# Substitution by substitution: a minibinder for a DUF1905 protein

The target is a bacterial DUF1905 domain-containing protein.

Target sequence: MTALGGGGRPKVVVTVNGFEWRGSIAKMGGAYWLGVSAERRTAAGITAGETYDVDVVLDTAVREVEVPEDLAAALKAEPAAEEFWNSMSYSNKSWHALQITGAKTEETRARRIAKSVSMLREGKAR

Starting binder sequence: QEYLFLPIEEPEESEDGMRGTVRVYTFEELERLAERESESFRRAERRFIREMEDEGEFPAFLRQ

This is the structural model for those sequences.
Amino acid sequence: MTALGGGGRPKVVVTVNGFEWRGSIAKMGGAYWLGVSAERRTAAGITAGETYDVDVVLDTAVREVEVPEDLAAALKAEPAAEEFWNSMSYSNKSWHALQITGAKTEETRARRIAKSVSMLREGKAR
Amino acid sequence: QEYLFLPIEEPEESEDGMRGTVRVYTFEELERLAERESESFRRAERRFIREMEDEGEFPAFLRQ
């Protein structure tokens, strides 16, 4: 198994020529292979015979963390915490959002938001 | 369907993914590669395409 995923065909977000898409890569014959559909080649302006840089990132289905509106407001109120939030990895952002959205009461939710902002103010990811 | 499979050259793996380069082959180059590729490679390619279709891995939309 590779660092890129389980099952040998991880779901990924691929960036080539400034275009992002969700796809998959495959390991075959000791090399990684990228599949590019005709639609993507046309949309990205990819030219045959050329070489492109490629970035491949694991697609965790919630790549852009949906920030709860009340958490977003709390971060806006504390610039140091917001700055640290913006620097955090997807995994760490997701952990905080899930803790907050998983709260069953408004009181618990508010407490978790306050805790998250306090941690971020101190530069603690989790 | 109409996929080009491109090897990622000089891959540099990390916890979250990899970086590298791809050369986009011309149609003529692909035909030459297909003529010389082993049956095992072609079988793996067909399996990979089928699995992508089954998992709904078409397409990610471009952000500009």

Every structure and binding effect described here comes from computation, not from measurement.

## Step 1: p.Pro7Met

Q: What does p.Pro7Met do in the binder's first strand?

A: It is computed to be strongly favorable. Pro7 rests against target Trp33, while Met7 reaches both Trp33 and Ala31. Next door, binder Leu6 gains packing with target Leu34 and Val36, although binder Glu2 loses its backbone hydrogen bond to Ala38. Methionine is longer than proline and better suited to strand geometry, which may explain the gain. This design becomes the template, the best so far, on which further substitutions are made.

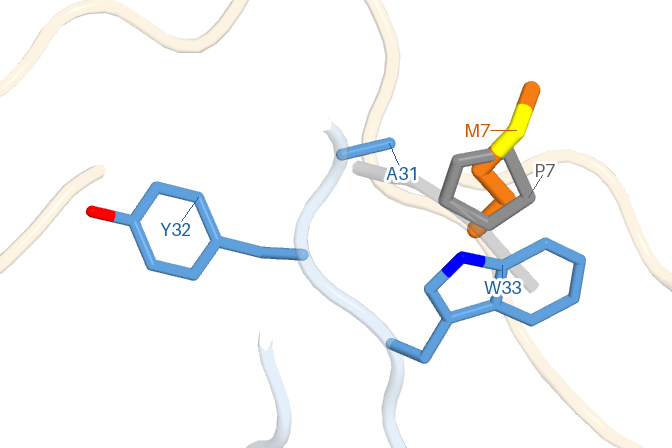
p.Pro7Met beside target Ala31, Tyr32 and Trp33, with the old binder laid onto the new pose, the old side chain gray, the new one orange and target residues blue. The close-ups each come from a single predicted structure, whose polar contacts are dashed; the text counts only contacts that most of the models share.

## Step 2: p.Glu13Ala and p.Leu33Phe

Q: What about p.Glu13Ala in the second strand with p.Leu33Phe in the first helix?

A: The pair is computed to be neutral, so the template stays. Glu13 only grazes target Met1, Thr2 and Tyr32, and alanine has no lasting contact, so little seems to be lost. Binder residue 33 lies against target Trp33 as either leucine or phenylalanine.

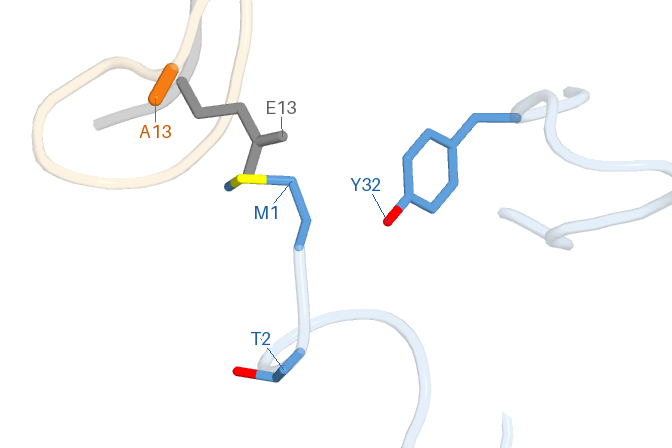
p.Glu13Ala with target Met1, Thr2 and Tyr32.

## Step 3: p.Glu2Thr

Q: Does p.Glu2Thr, in the binder's opening loop, matter?

A: Its computed effect is neutral, and it is not kept. The Glu2 backbone hydrogen-bonds to target Arg41, whereas Thr2 merely brushes Ser37, Ala38 and Arg41. That bond appears dispensable.

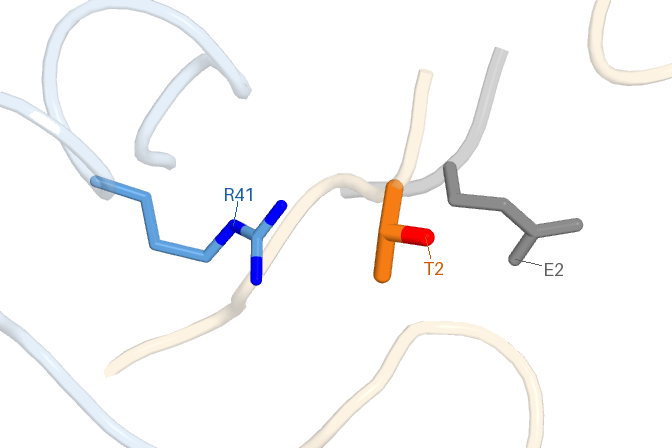
p.Glu2Thr with target Arg41.

## Step 4: p.Ile8Gln, p.Asp54Ile and p.Phe58Asn

Q: How do p.Ile8Gln in the first strand, p.Asp54Ile in the second helix and p.Phe58Asn in the closing loop fare?

A: Together they are computed to be strongly unfavorable and are dropped. Gln8 keeps the backbone hydrogen bond to target Tyr32 but trades isoleucine's packing on Tyr32 and Leu34 for Val54. Ile54 forfeits a salt bridge to target Arg126, and neither residue at position 58 holds a contact. A polar amide among hydrophobic side chains is a plausible cost, though it is not tested alone.

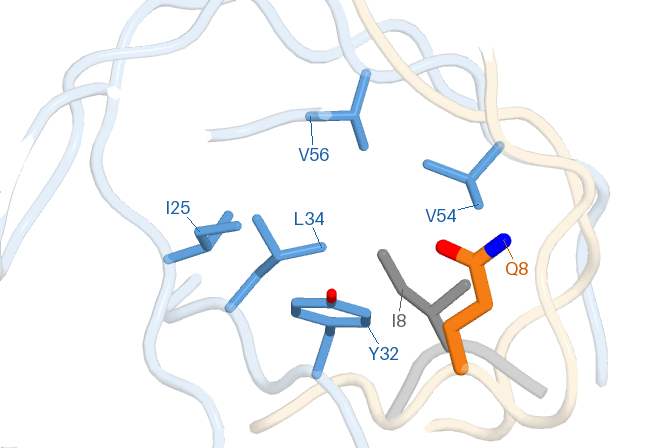
p.Ile8Gln with target Ile25, Tyr32, Leu34, Val54 and Val56.

## Step 5: p.Phe5Glu, p.Asp16Glu and p.Glu55Asp

Q: What follows from p.Phe5Glu in the first strand, p.Asp16Glu in a loop and p.Glu55Asp in the second helix?

A: The combination is computed to be unfavorable, leaving the template in place. Glu16 preserves the backbone bond to target Leu58, and Asp55 adds a salt bridge with target Arg9 to the one with Lys11. Glu5 still touches target Trp33, but a carboxylate is probably a poorer partner for that ring than phenylalanine.

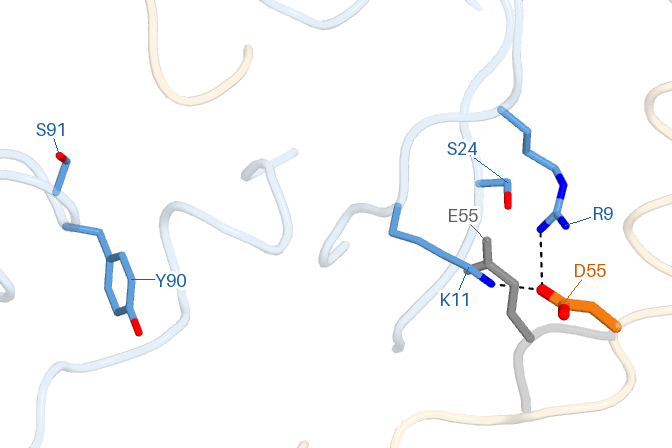
p.Glu55Asp with target Arg9, Lys11, Ser24, Tyr90 and Ser91.

## Step 6: p.Arg19Lys

Q: How does the third strand respond to p.Arg19Lys?

A: The swap is computed to be neutral and is set aside. Lysine loses arginine's packing against target Asp55 but retains the salt bridge, suggesting that either positive side chain serves.

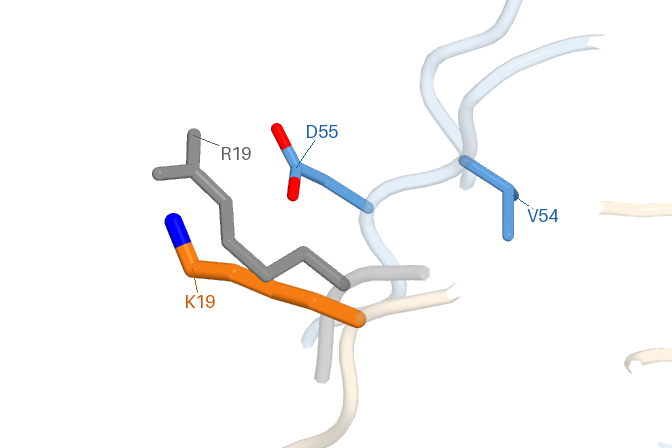
p.Arg19Lys with target Val54 and Asp55.

## Step 7: p.Glu2Val and p.Glu13Leu

Q: What happens when p.Glu2Val and p.Glu13Leu replace two acids with hydrophobic residues?

A: No real change is computed, and the template stands. Val2 keeps the bond to target Arg41, which uses the binder's backbone. Leu13, like glutamate, only skims target Tyr32, so the added hydrophobic surface seems to go unused.

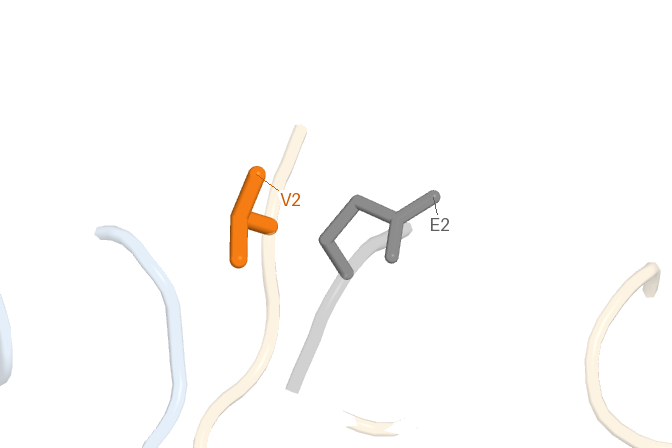
p.Glu2Val, with the old binder laid onto the new pose and no target residue near enough to draw.

## Step 8: p.Phe41Trp, p.Glu57Arg and p.Phe58Tyr

Q: What comes of p.Phe41Trp in the second helix, plus p.Glu57Arg and p.Phe58Tyr in the closing loop?

A: This set is computed to be neutral and is not carried forward. Trp41 keeps phenylalanine's contacts with target Met28 and Gly29 and also reaches Trp33. Arg57 loses glutamate's faint contacts, while Tyr58 newly grazes target Ser94 and Leu98. The larger ring at position 41 brings no net benefit in this company.

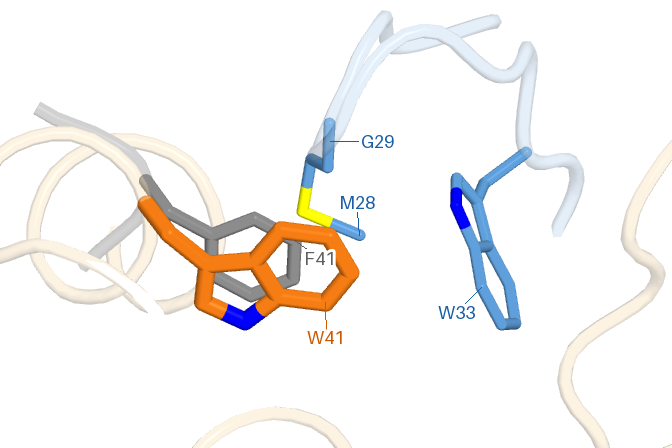
p.Phe41Trp with target Met28, Gly29 and Trp33.

## Step 9: p.Ile8Val

Q: What is the effect of shortening a first-strand side chain with p.Ile8Val?

A: It is computed to be neutral, so isoleucine stays. Valine maintains the backbone bond to target Tyr32 and the packing on Tyr32 and Leu34, though binder Met18 loses touch with target Ile25. Unlike the glutamine of step 4, valine remains branched and hydrophobic, which may be what counts.

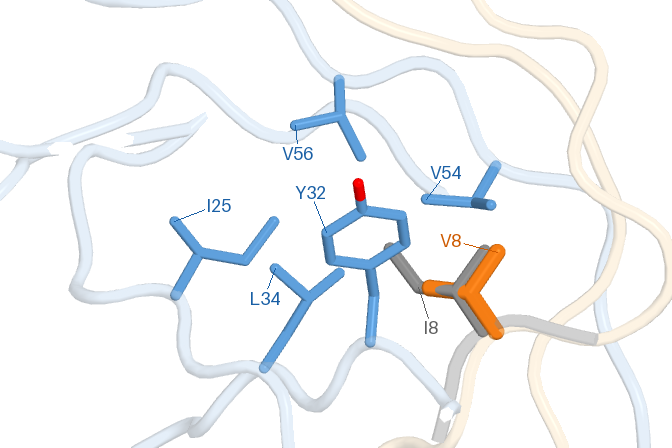
p.Ile8Val with target Ile25, Tyr32, Leu34, Val54 and Val56.

## Step 10: p.Val22Ala, p.Val24Ala and p.Asp54Arg

Q: How do p.Val22Ala and p.Val24Ala in the third strand combine with p.Asp54Arg in the second helix?

A: The trio is computed to be favorable and becomes the template. Both alanines keep their backbone bonds, Ala22 to target Tyr52 and Ala24 to Gly49 and Glu50. Position 22 gives up packing on Tyr52 and Val54, position 24 gives up Ile46, Thr47 and Tyr52 while keeping Ala48, and Arg54 loses the salt bridge to target Arg126.

Meanwhile, binder Leu4 gains target Thr47 and Ala48, and binder Pro11 gains Tyr32, although Ile8 loses its packing on Tyr32 and Leu34. Smaller side chains may let the first strand settle differently, but no single substitution can be credited.

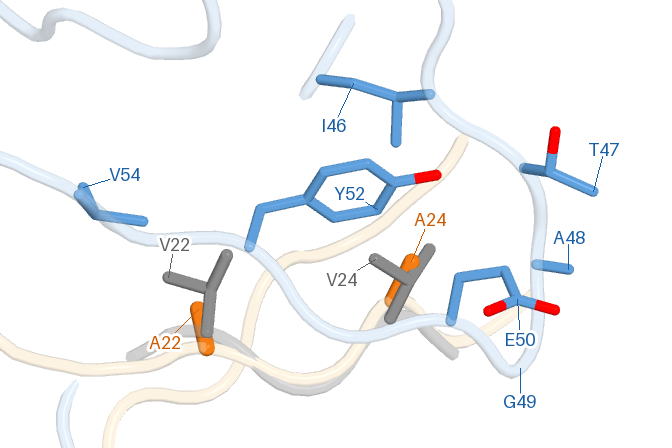
p.Val24Ala and p.Val22Ala with target Ile46, Thr47, Ala48, Gly49, Glu50, Tyr52 and Val54.

## Step 11: p.Met18Ile and p.Leu30Phe

Q: What do p.Met18Ile in the third strand and p.Leu30Phe in the first helix bring?

A: They are computed to be unfavorable and are discarded. Met18 lies against target Met1, Ile25, Tyr32 and Val56, whereas Ile18 keeps only the Tyr32 packing and the backbone bond to Val56. Phe30 adds target Met28 to the existing Trp33 contact, while binder Phe48 loses Ile25. Isoleucine may lack methionine's reach, though the phenylalanine could also be responsible.

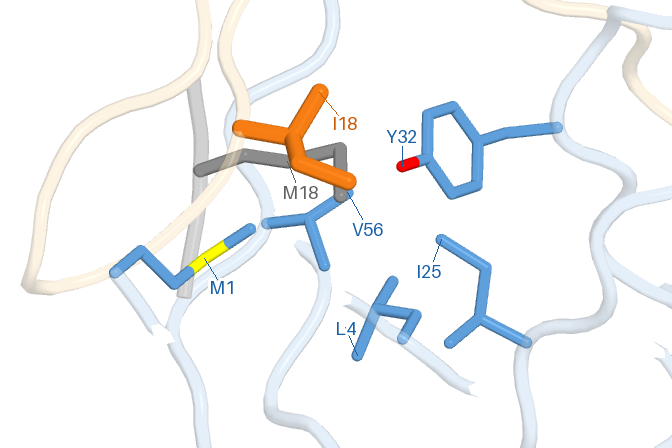
p.Met18Ile with target Met1, Leu4, Ile25, Tyr32 and Val56.

## Step 12: p.Asp16Asn

Q: Does removing a loop charge with p.Asp16Asn change anything?

A: The computed result is neutral, and aspartate remains. Asparagine loses a contact with target Ala61 but keeps the backbone bond to Leu58, which does not require a charged side chain.

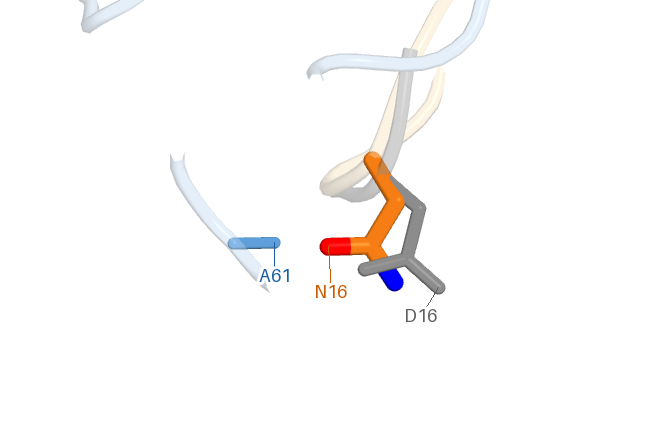
p.Asp16Asn with target Ala61.

## Step 13: p.Leu6Ile and p.Pro11Tyr

Q: What about p.Leu6Ile in the first strand and p.Pro11Tyr in the following loop?

A: These are computed to be unfavorable, so neither is kept. Ile6 retains the backbone bond to target Leu34, but its packing shifts from Leu34, Val36 and Ile46 to Trp21 and Val36. Tyr11 meets target Tyr32 as proline does, and binder Phe48 loses Ser24 and Ile25. Isoleucine's earlier branch point may fit this hydrophobic patch less well, although tyrosine's share is unknown.

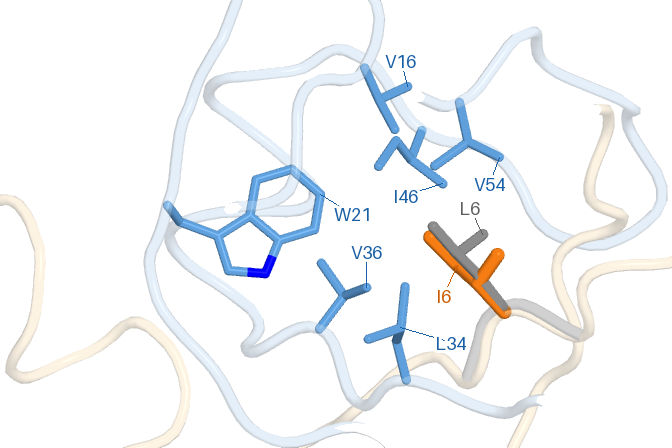
p.Leu6Ile with target Val16, Trp21, Leu34, Val36, Ile46 and Val54.

## Step 14: p.Tyr3Met, p.Leu30Phe and p.Phe41Met

Q: How does p.Tyr3Met in the opening loop fare with the helical substitutions p.Leu30Phe and p.Phe41Met?

A: The group is computed to be unfavorable, and the template holds. Met3 extends tyrosine's contact with target Ser37 to Gly35 and Val36. Phe30 stays on target Trp33, while Met41 keeps Met28 but loses Gly29. Both designs containing Phe30 fall behind, which casts suspicion on it without isolating it.

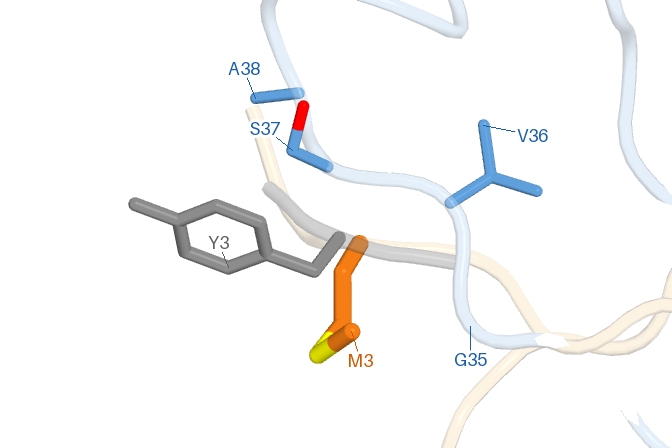
p.Tyr3Met with target Gly35, Val36, Ser37 and Ala38.

## Step 15: p.Glu51Asp

Q: What does the shorter acid of p.Glu51Asp do in the second helix?

A: It is computed to be neutral and is not adopted. Glu51 has no persistent target contact in this template, and Asp51 touches target Arg9 without forming a salt bridge, apparently too little to matter.

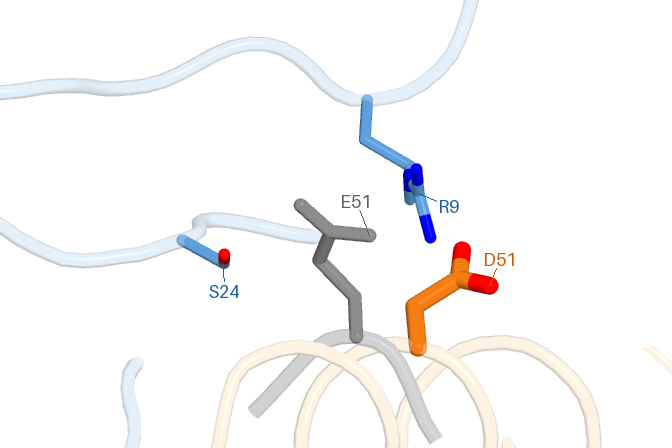
p.Glu51Asp with target Arg9 and Ser24.

## Step 16: p.Glu2Lys, p.Phe5Ile and p.Met18Ala

Q: What results from p.Glu2Lys in the opening loop with p.Phe5Ile and p.Met18Ala in the strands?

A: A strongly unfavorable effect is computed, and the template is retained. Lys2 keeps the backbone bond to target Arg41. Ile5 only brushes target Trp33 and Leu34, where phenylalanine packs against Trp33 and Gly35. Ala18 loses packing on target Met1, Ile25 and Val56, and binder Tyr25 and Leu33 also come away from Trp33. Thinner hydrophobic packing is a likely cause, consistent with steps 5 and 11.

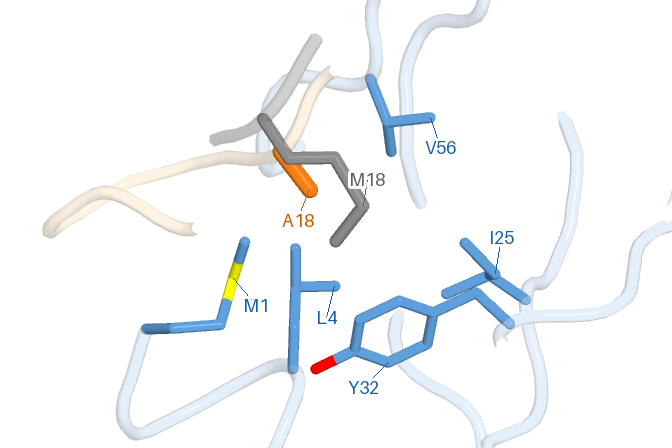
p.Met18Ala with target Met1, Leu4, Ile25, Tyr32 and Val56.

## Step 17: p.Tyr3Met and p.Phe61Trp

Q: What happens when p.Tyr3Met is paired with p.Phe61Trp in the closing loop?

A: This pair is computed to be favorable and gives the new template. Met3 again spreads from target Ser37 onto Gly35 and Val36, and binder Gln1 gains packing on target Arg41 and a hydrogen bond to Thr42. Position 61 has no stable target contact before or after. The contacts point toward methionine, but it also appears in the unfavorable step 14, and an indirect role for tryptophan remains possible.

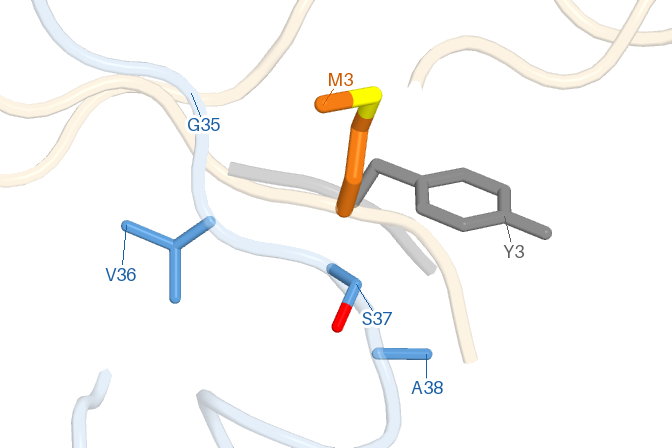
p.Tyr3Met with target Gly35, Val36, Ser37 and Ala38.

## Step 18: p.Ala24His

Q: How does p.Ala24His play out in the third strand?

A: Histidine is computed to be unfavorable, so alanine stays. His24 touches target Ala48 and hydrogen-bonds to the backbone of Gly49 and Glu50, replacing alanine's backbone-to-backbone pairing. Binder Leu4 loses target Ile46, Thr47 and Ala48. This echoes step 10 in reverse and suggests that bulk at position 24 competes with Leu4.

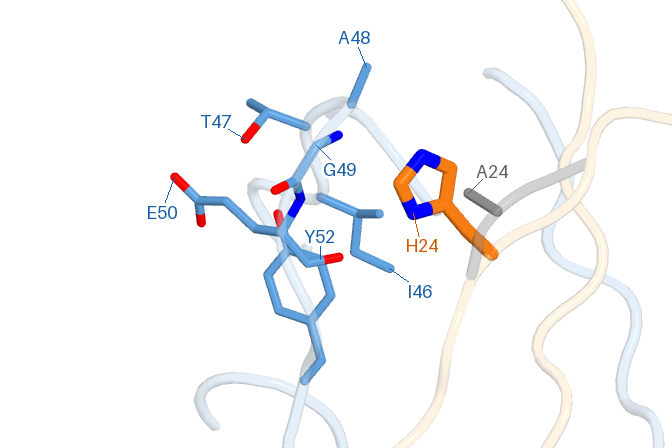
p.Ala24His with target Ile46, Thr47, Ala48, Gly49, Glu50 and Tyr52.

## Step 19: p.Ile8Ser and p.Arg23Gln

Q: What do p.Ile8Ser in the first strand and p.Arg23Gln in the third do together?

A: They are computed to be strongly unfavorable and are dropped. Ser8 loses both the backbone bond to target Tyr32 and the packing on Val54. Gln23 leaves target Thr51 to touch Gly49 and hydrogen-bond to its backbone. As in step 4, a polar residue at position 8 is the likely, though unisolated, cause.

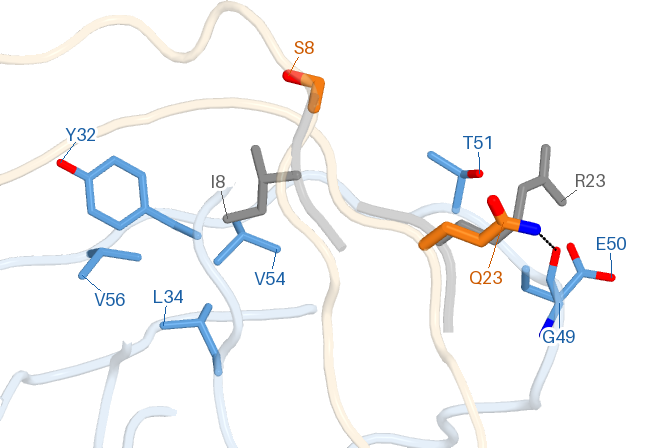
p.Arg23Gln and p.Ile8Ser with target Tyr32, Leu34, Gly49, Glu50, Thr51, Val54 and Val56.

## What this target wants

The best design comes from step 17 and carries p.Tyr3Met, p.Pro7Met, p.Val22Ala, p.Val24Ala, p.Asp54Arg and p.Phe61Trp. It is computed to be much more favorable than the start, with a confidently predicted interface.

Final binder sequence: QEMLFLMIEEPEESEDGMRGTARAYTFEELERLAERESESFRRAERRFIREMEREGEFPAWLRQ

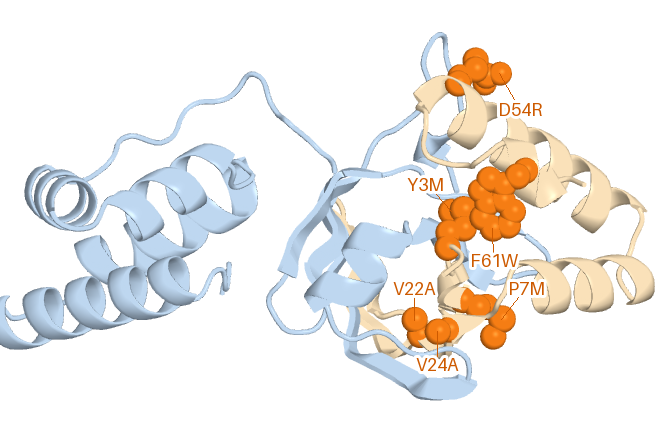
The final complex, with the target pale blue, the binder pale orange and side chains that differ from the start as orange spheres.

The predictions favor a binder that pairs with two target strands. Binder Leu4, Leu6 and Ile8 make backbone bonds to target Val36, Leu34 and Tyr32, while binder Met18, Gly20, Ala22 and Ala24 follow the target from Val56 back to Gly49. Binder Phe48 and its helical neighbors cover the surface around target Met28 and Trp33.

Among side chains, methionine over proline at binder position 7 is the clearest predicted gain. The results also favor isoleucine or valine at 8, a small residue at 24 and, on evidence from combined substitutions, methionine at 3 and 18, phenylalanine at 5, leucine at 6 and alanine at 22. Either arginine or lysine at 19 pairs with target Asp55, and positions 2 and 13 appear tolerant.

The predictions argue against histidine at binder position 24 and, less directly, against polar residues at 8, shorter side chains at 18, losing the ring at 5 and phenylalanine at 30.